Scientist: The target is 30S ribosomal protein S6 from a Chloroflexota bacterium: MAQKIYKLCLIRGYTEAYYQLTEAEKKQLWERVGSAIDKAGAKMATPYYNCRWSNDQYLIFFTMEYPNIEAAMIDTAGVEEAQLFRYLVTETILGVEAATMPA

The starting design is this minibinder: GIPELLDQIQRAIRFLERRANLPFDRRQVRSHRRDFESLRAYAMDALAEFDEARAADDPEAVPEVREELAHTMNAIELMLRLLLAALQRIRRDQ

Here is the predicted structure of the unmutated complex.
């Protein structure tokens, strides 16, 4: 079995282009993104954590789980095709489970 | 092999970094750079694990690491396609 991949997603906020979308267009965007995530076999490893209250840089963070590195890349390609990054400013970190603290 | 393909991806990313002028394009290329660094680190670890499994002559470990390498190769191919798409978008914006 291939090694599971975890992605820490840090959301800084929405772009100006997002605020110009109609409610119907926002719904379509999130449907495309959700479809891309499902196609990749990704699932939420944590809930969404609202952190806007404690800093001025990040709005939300959460973690995704992927069955392998290929699935993580399928998700990235799919959400880019859905144009997620046109509307959402994100930072991500990919990792794997560690048994102990790395040296 | 995998190391040569990773070098090709790095060169393609550097090319895109020099050509991306619009803020949207620069953000996308930066995102691709981050994904590449993760993919490169993952791929090098997978190759090291394969070498270790062969050196240990562990018949149960070799098939699992081979599967991991296949997924890694497919991820590399996806990265190449993603970079080609990014190039096409940047060229249209020029």
């Amino acid at each position: 079995m291939a090694q599971k991949i975890y992605k820490l997603c840090l959301i800084r906020g929405y772009t100006e282009a997002y605020y110009q979308l109609t409610e119907a267009e926002k719904k379509q965007l999130w449907e495309r993104v959700g479809s891309a995530i499902d196609k990749a076999g990704a699932k939420m490893a944590t809930p969404y954590y609202n952190c806007r209250w404690s800093n001025d840089q990040y709005l939300i963070f959460f973690t995704m789980e992927y069955p392998n590195i290929e699935a993580a890349m399928i998700d990235t390609a799919g959400v880019e095709e859905a144009q997620l990054f046109r509307y959402l400013v994100t930072e991500t970190i990919l990792g794997v489970e560690a048994a102990t603290m790395p040296a | 092999g995998i190391p040569e393909l990773l070098d090709q991806i790095q060169r393609a990313i550097r090319f895109l970094e020099r050509r991306a002028n619009l803020p949207f394009d620069r953000r996308q290329v930066r995102s691709h750079r981050r994904d590449f660094e993760s993919l490169r680190a993952y791929a090098m670890d997978a190759l090291a694990e394969f070498d270790e499994a062969r050196a240990a002559d562990d018949p149960e470990a070799v098939p699992e690491v081979r599967e991991e390498l296949a997924h890694t190769m497919n991820a590399i191919e996806l990265m190449l396609r993603l970079l080609l798409a990014a190039l096409q978008r940047i060229r249209r914006d020029q």

How does it sit?

Colleague: Every structure and binding effect here is a computed prediction, not a measurement. The binder's second and third helices face the target. Its Ala75, Leu78, Met79 and Leu82 gather around target Met73, while its Gln28, His32 and Arg89 make polar contacts with target Glu80. Binder Phe24 rests on target Phe85 and Arg86, and binder Tyr42 on target Ile5, Ile69 and Val96.

Scientist: Binder Glu67, in helix 3, grazes target Met1 and Ala2. Suppose the first trial is Glu67 to Arg. What happens to binding?

Colleague: Predicted binding decreases sharply, and no reliable pose emerges. Such light contacts explain little, though a positive charge may be unwelcome near the target's amino terminus.

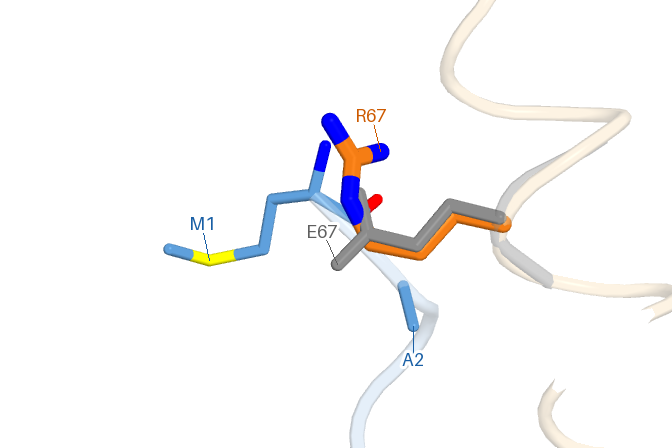
Glu67 to Arg, overlaid on the earlier pose near target Met1 and Ala2, with the old side chain gray, the new one orange and target residues blue. Only one of the repeated predictions is pictured each time, with dashes for its possible hydrogen bonds; only those that persist from model to model count as bonds in the text.

Scientist: Binder Asp35, in helix 2, brushes target Thr76 and Thr92. How would you characterise the impact of Asp35 to Gly on the bound state?

Colleague: It is predicted to be destabilised, with the binder's placement uncertain. Glycine's flexibility may weaken the helix.

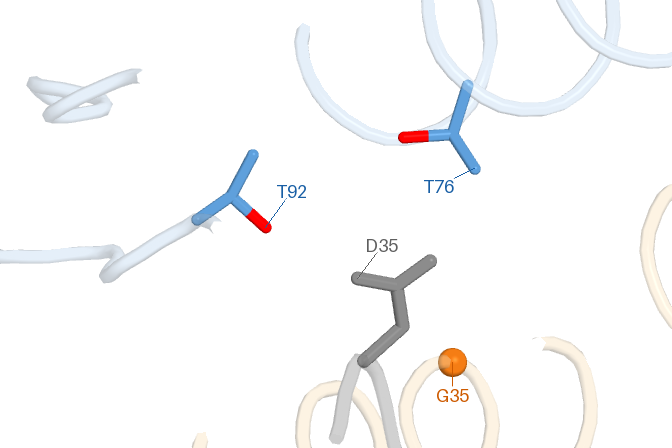
Asp35 to Gly, overlaid on the earlier pose beside target Thr76 and Thr92.

Scientist: Nearby, binder Arg34 lightly meets target Thr90, Glu91 and Thr92. Might Arg34 to Met be expected to bind more poorly?

Colleague: Yes, much poorer binding is expected, without a dependable pose. Methionine keeps a long side chain but loses hydrogen-bond donors and a charge that may complement target Glu91.

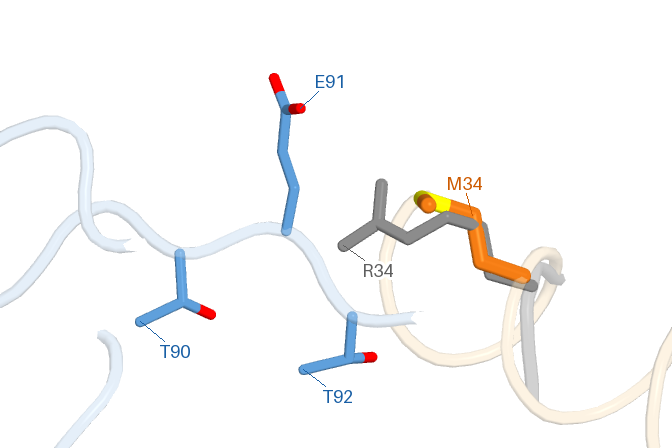
Arg34 to Met, overlaid on the earlier pose by target Thr90, Glu91 and Thr92.

Scientist: Binder Ser38, in helix 2, lies against target Leu94. Would you classify binding after Ser38 to Asp as increased, decreased or unchanged?

Colleague: Greatly decreased in the prediction, with no convincing arrangement. Pressing a carboxylate against leucine probably strips away its water without supplying a polar partner.

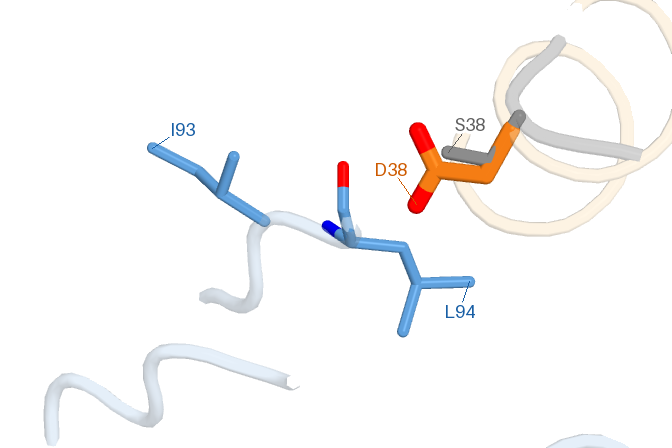
Ser38 to Asp, overlaid on the earlier pose near target Ile93 and Leu94.

Scientist: Binder Arg89, in helix 3, forms a salt bridge with target Glu80. Is complex formation favoured or disfavoured by Arg89 to Ala?

Colleague: Strongly disfavoured, by prediction, and the pose becomes unreliable. Alanine has neither the reach nor the charge for that bridge, which suggests it is an anchor.

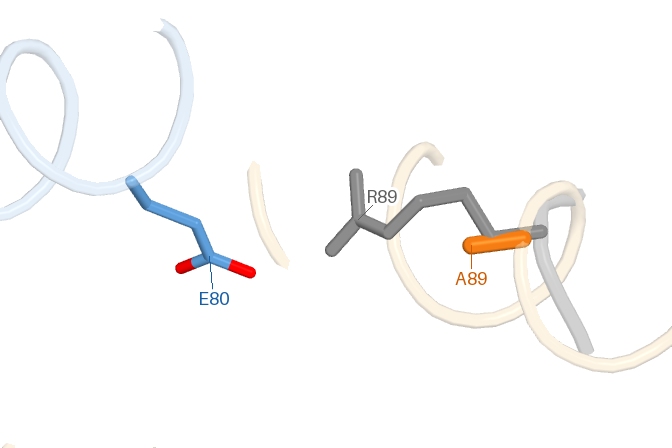
Arg89 to Ala, overlaid on the earlier pose opposite target Glu80.

Scientist: Back at binder Asp35, with its faint contacts to target Thr76 and Thr92, what does Asp35 to Glu do?

Colleague: Modelled binding decreases steeply, leaving no trustworthy pose. The charge is the same, so the extra length may be the difficulty. The starting design remains the working design.

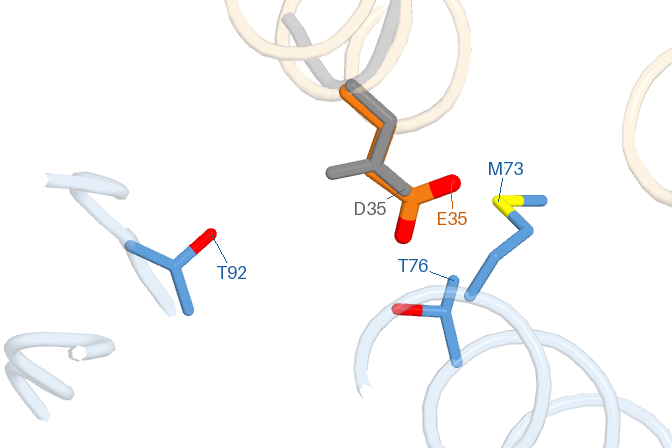
Asp35 to Glu, overlaid on the earlier pose among target Met73, Thr76 and Thr92.

Scientist: Binder Gln28, in helix 2, hydrogen-bonds to target Glu80. How does Gln28 to Ser affect the bound state?

Colleague: It is predicted to be stabilised. Serine keeps the hydrogen bond and adds contact with target Phe85, while binder His32 now packs against target Glu80. A shorter donor may let the surfaces fit more closely. This becomes the working design.

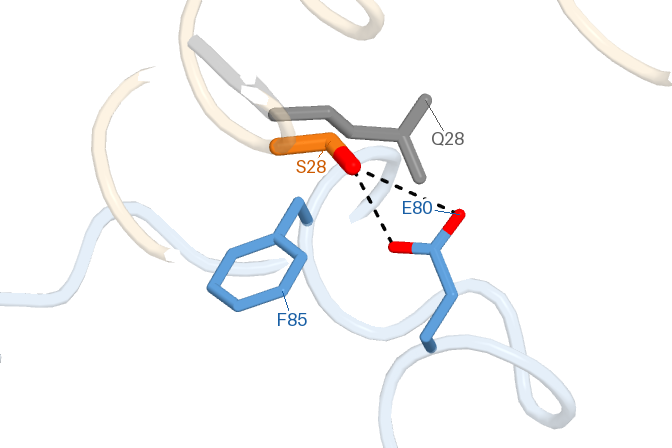
Gln28 to Ser, with target Glu80 and Phe85.

Scientist: Binder Met79, in helix 3, rests on target Met73. Would you expect Met79 to Phe to bind more poorly?

Colleague: Yes, far poorer binding is expected, and the binder has no clear placement. Both are hydrophobic, but a rigid ring probably cannot adapt to this spot as methionine does.

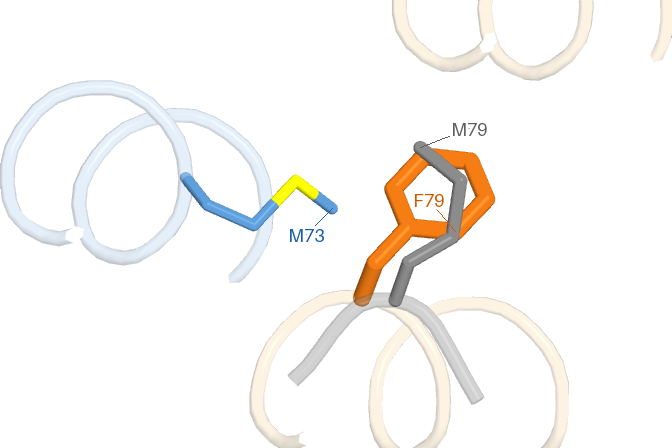
Met79 to Phe, overlaid on the earlier pose against target Met73.

Scientist: Binder Tyr42, in helix 2, covers target Ile5 and Ile69. How would you classify the effect of Tyr42 to Glu?

Colleague: As a large predicted decrease in binding, with no credible pose. A charged group is likely a poor substitute for an aromatic ring over two greasy isoleucines.

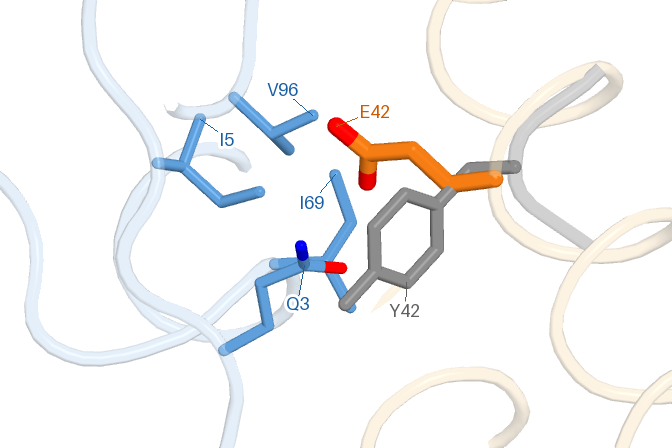
Tyr42 to Glu, overlaid on the earlier pose near target Gln3, Ile5, Ile69 and Val96.

Scientist: Binder Asn74, in helix 3, packs against target Glu70 and hydrogen-bonds to it. Does Asn74 to Tyr favour or disfavour the complex?

Colleague: The prediction heavily disfavours it and leaves the pose unresolved. Tyrosine can donate a hydrogen bond too, but its hydroxyl probably reaches too far, and its ring may crowd the site.

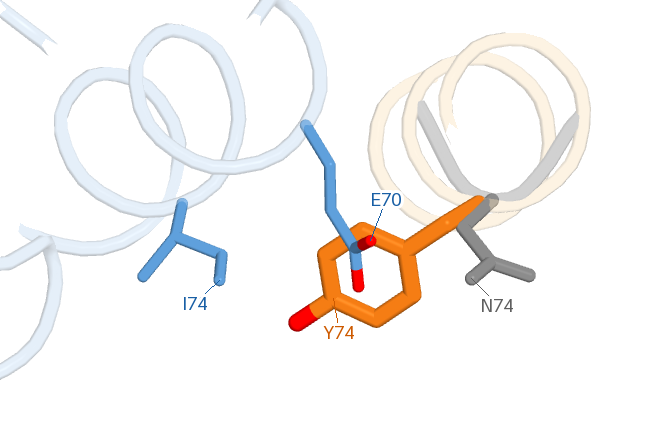
Asn74 to Tyr, overlaid on the earlier pose beside target Glu70 and Ile74.

Scientist: Binder Glu67 still only skims target Met1 and Ala2. What happens with Glu67 to Gln?

Colleague: Computed binding decreases markedly, with no secure pose. Glutamine nearly preserves the shape, so together with the arginine trial this suggests that the negative charge matters.

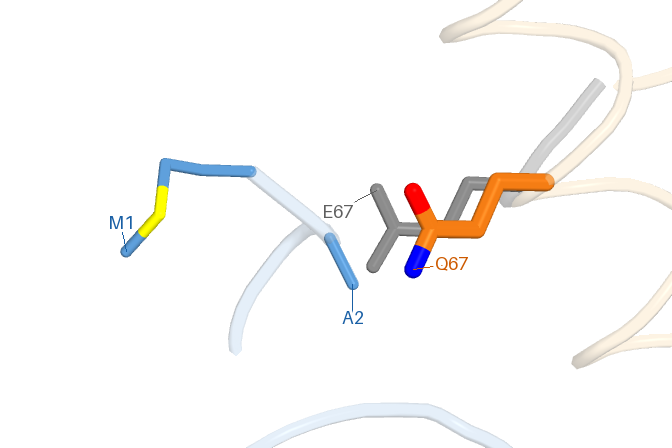
Glu67 to Gln, overlaid on the earlier pose by target Met1 and Ala2.

Scientist: Binder Phe24, in helix 2, leans on target Phe85 and Arg86. What is the impact of Phe24 to His on the bound state?

Colleague: It is greatly stabilised in the prediction. Histidine retains both contacts and adds a hydrogen bond to target Arg86. Binder Arg27 gains packing with target Phe85, although binder Ala75 loses it with target Met73. A ring with polar atoms seems to suit this partly aromatic, partly charged patch. The working design now carries Ser28 and His24.

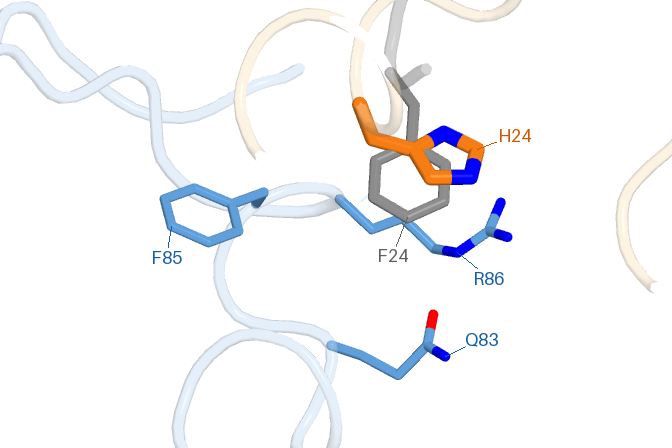
Phe24 to His, with target Gln83, Phe85 and Arg86.

Scientist: Binder Leu82, in helix 3, sits against target Met73 and Ala77. Might Leu82 to Lys bind more poorly?

Colleague: Yes, much weaker binding is expected, and no firm pose appears. Lysine likely brings a charge into a nonpolar contact.

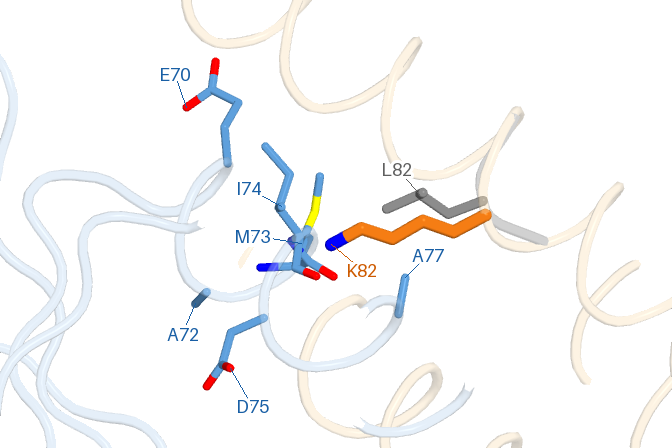
Leu82 to Lys, overlaid on the earlier pose near target residues including Met73, Ile74 and Ala77.

Scientist: From the same leucine on target Met73 and Ala77, does Leu82 to Met increase binding, decrease it or leave it unchanged?

Colleague: Predicted binding increases. Methionine keeps target Ala77 and trades Met73 for Thr76 and Glu80. Elsewhere, binder Tyr42 gains a hydrogen bond to target Gln3, binder Ala75 regains target Met73, and binder Ala86 meets target Glu80, while binder Arg27 loses its packing on target Phe85. A flexible, uncharged chain may let the helix settle better. Met82 joins the working design.

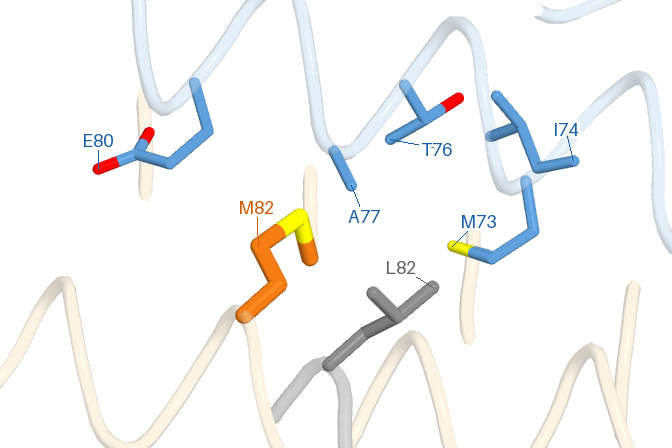
Leu82 to Met, with target Met73, Ile74, Thr76, Ala77 and Glu80.

Scientist: Binder Glu68, in helix 3, contacts target Ala2 and Gln3 and hydrogen-bonds to the latter's backbone. Is the complex favoured or disfavoured by Glu68 to Asp?

Colleague: Strongly disfavoured in the model. The pose shifts, and aspartate keeps no consistent target contact. The binder also loses the hydrogen bonds from Arg34 to target Thr92's backbone and from Tyr42 to target Gln3, plus Leu39's packing on target Ile69. One carbon shorter, the side chain probably cannot reach its partner.

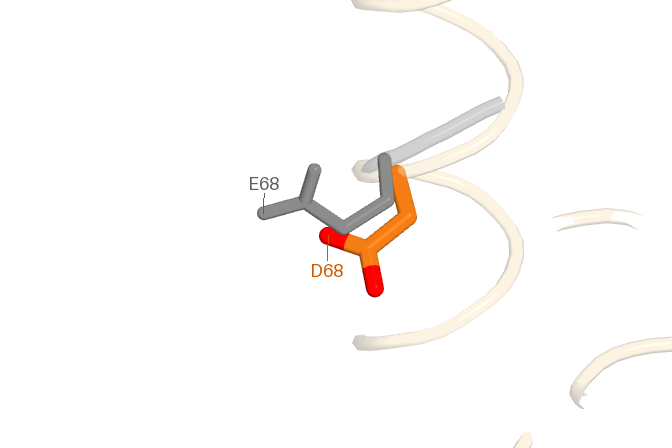
Glu68 to Asp, with the old binder overlaid on the new pose and no target residue close enough to draw.

Scientist: Binder Asp35 now grazes target Thr76, Thr92 and Leu94. What happens with Asp35 to Asn?

Colleague: Predicted binding stays about level, with the same light contacts, and the working design keeps aspartate. Considering glycine and glutamate too, size and shape seem to matter here more than charge.

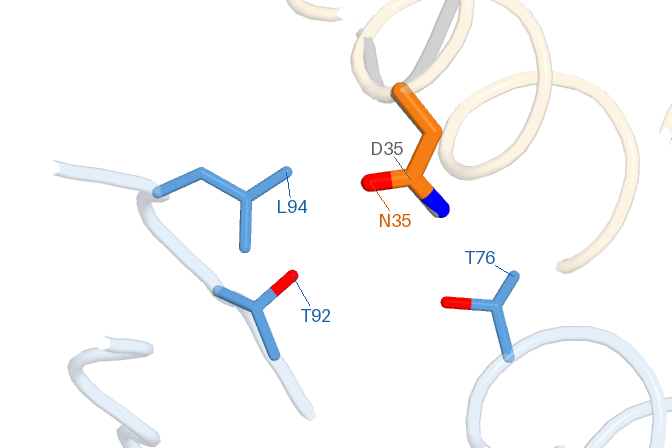
Asp35 to Asn, with target Thr76, Thr92 and Leu94.

Scientist: Binder Met79 still lies on target Met73. How does the bound state respond to Met79 to Arg?

Colleague: It is predicted to be severely destabilised, with no well-defined pose. Along with the phenylalanine trial, this suggests the site needs a side chain that is both pliable and nonpolar.

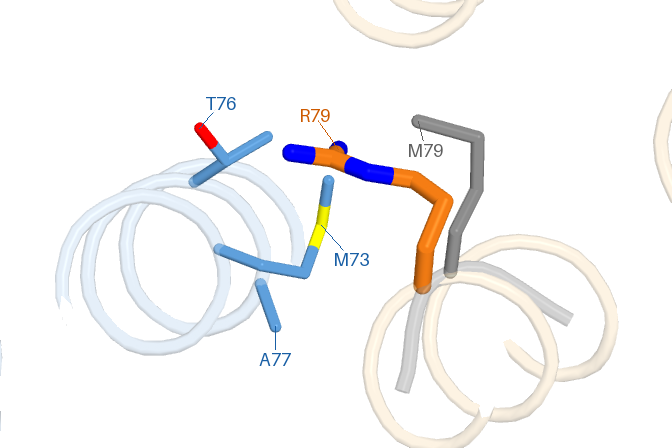
Met79 to Arg, overlaid on the earlier pose near target Met73, Thr76 and Ala77.

Scientist: Which design comes out best overall?

Colleague: The one combining Gln28 to Ser, Phe24 to His and Leu82 to Met. It is predicted to bind far better than the start, with a confidently modelled interface. Its sequence is: GIPELLDQIQRAIRFLERRANLPHDRRSVRSHRRDFESLRAYAMDALAEFDEARAADDPEAVPEVREELAHTMNAIELMLRMLLAALQRIRRDQ

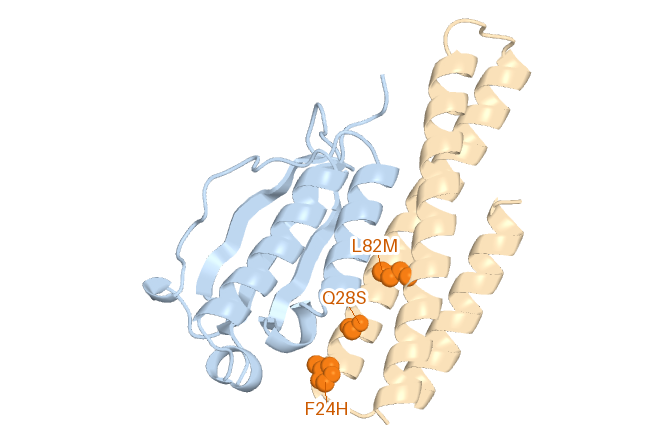
The final complex, with the target pale blue, the binder pale orange and side chains that differ from the start as orange spheres.

Scientist: So what does this target want from a binder?

Colleague: The predictions favour nonpolar cover for the target helix around Met73 and Ala77, supplied by binder Ala75, Leu78 and flexible methionines at 79 and 82. Target Ile5 and Ile69 suit binder Tyr42's ring, and target Leu94 suits the small, neutral binder Ser38.

Around those patches they favour polar partners of matching reach. Target Glu80 takes binder Arg89, Ser28 and His32, target Glu70 takes binder His71 and Asn74, and target Arg86 takes the polar ring of binder His24. Binder Glu67 appears to need its charge and Glu68 its length, while binder position 34 prefers arginine to methionine and 35 accepts aspartate or asparagine.

They argue against charges on the nonpolar contacts at binder positions 38, 42, 79 and 82, bulky rings at 74 and 79, removing the salt bridge at 89, and treating lightly touching residues as free to change.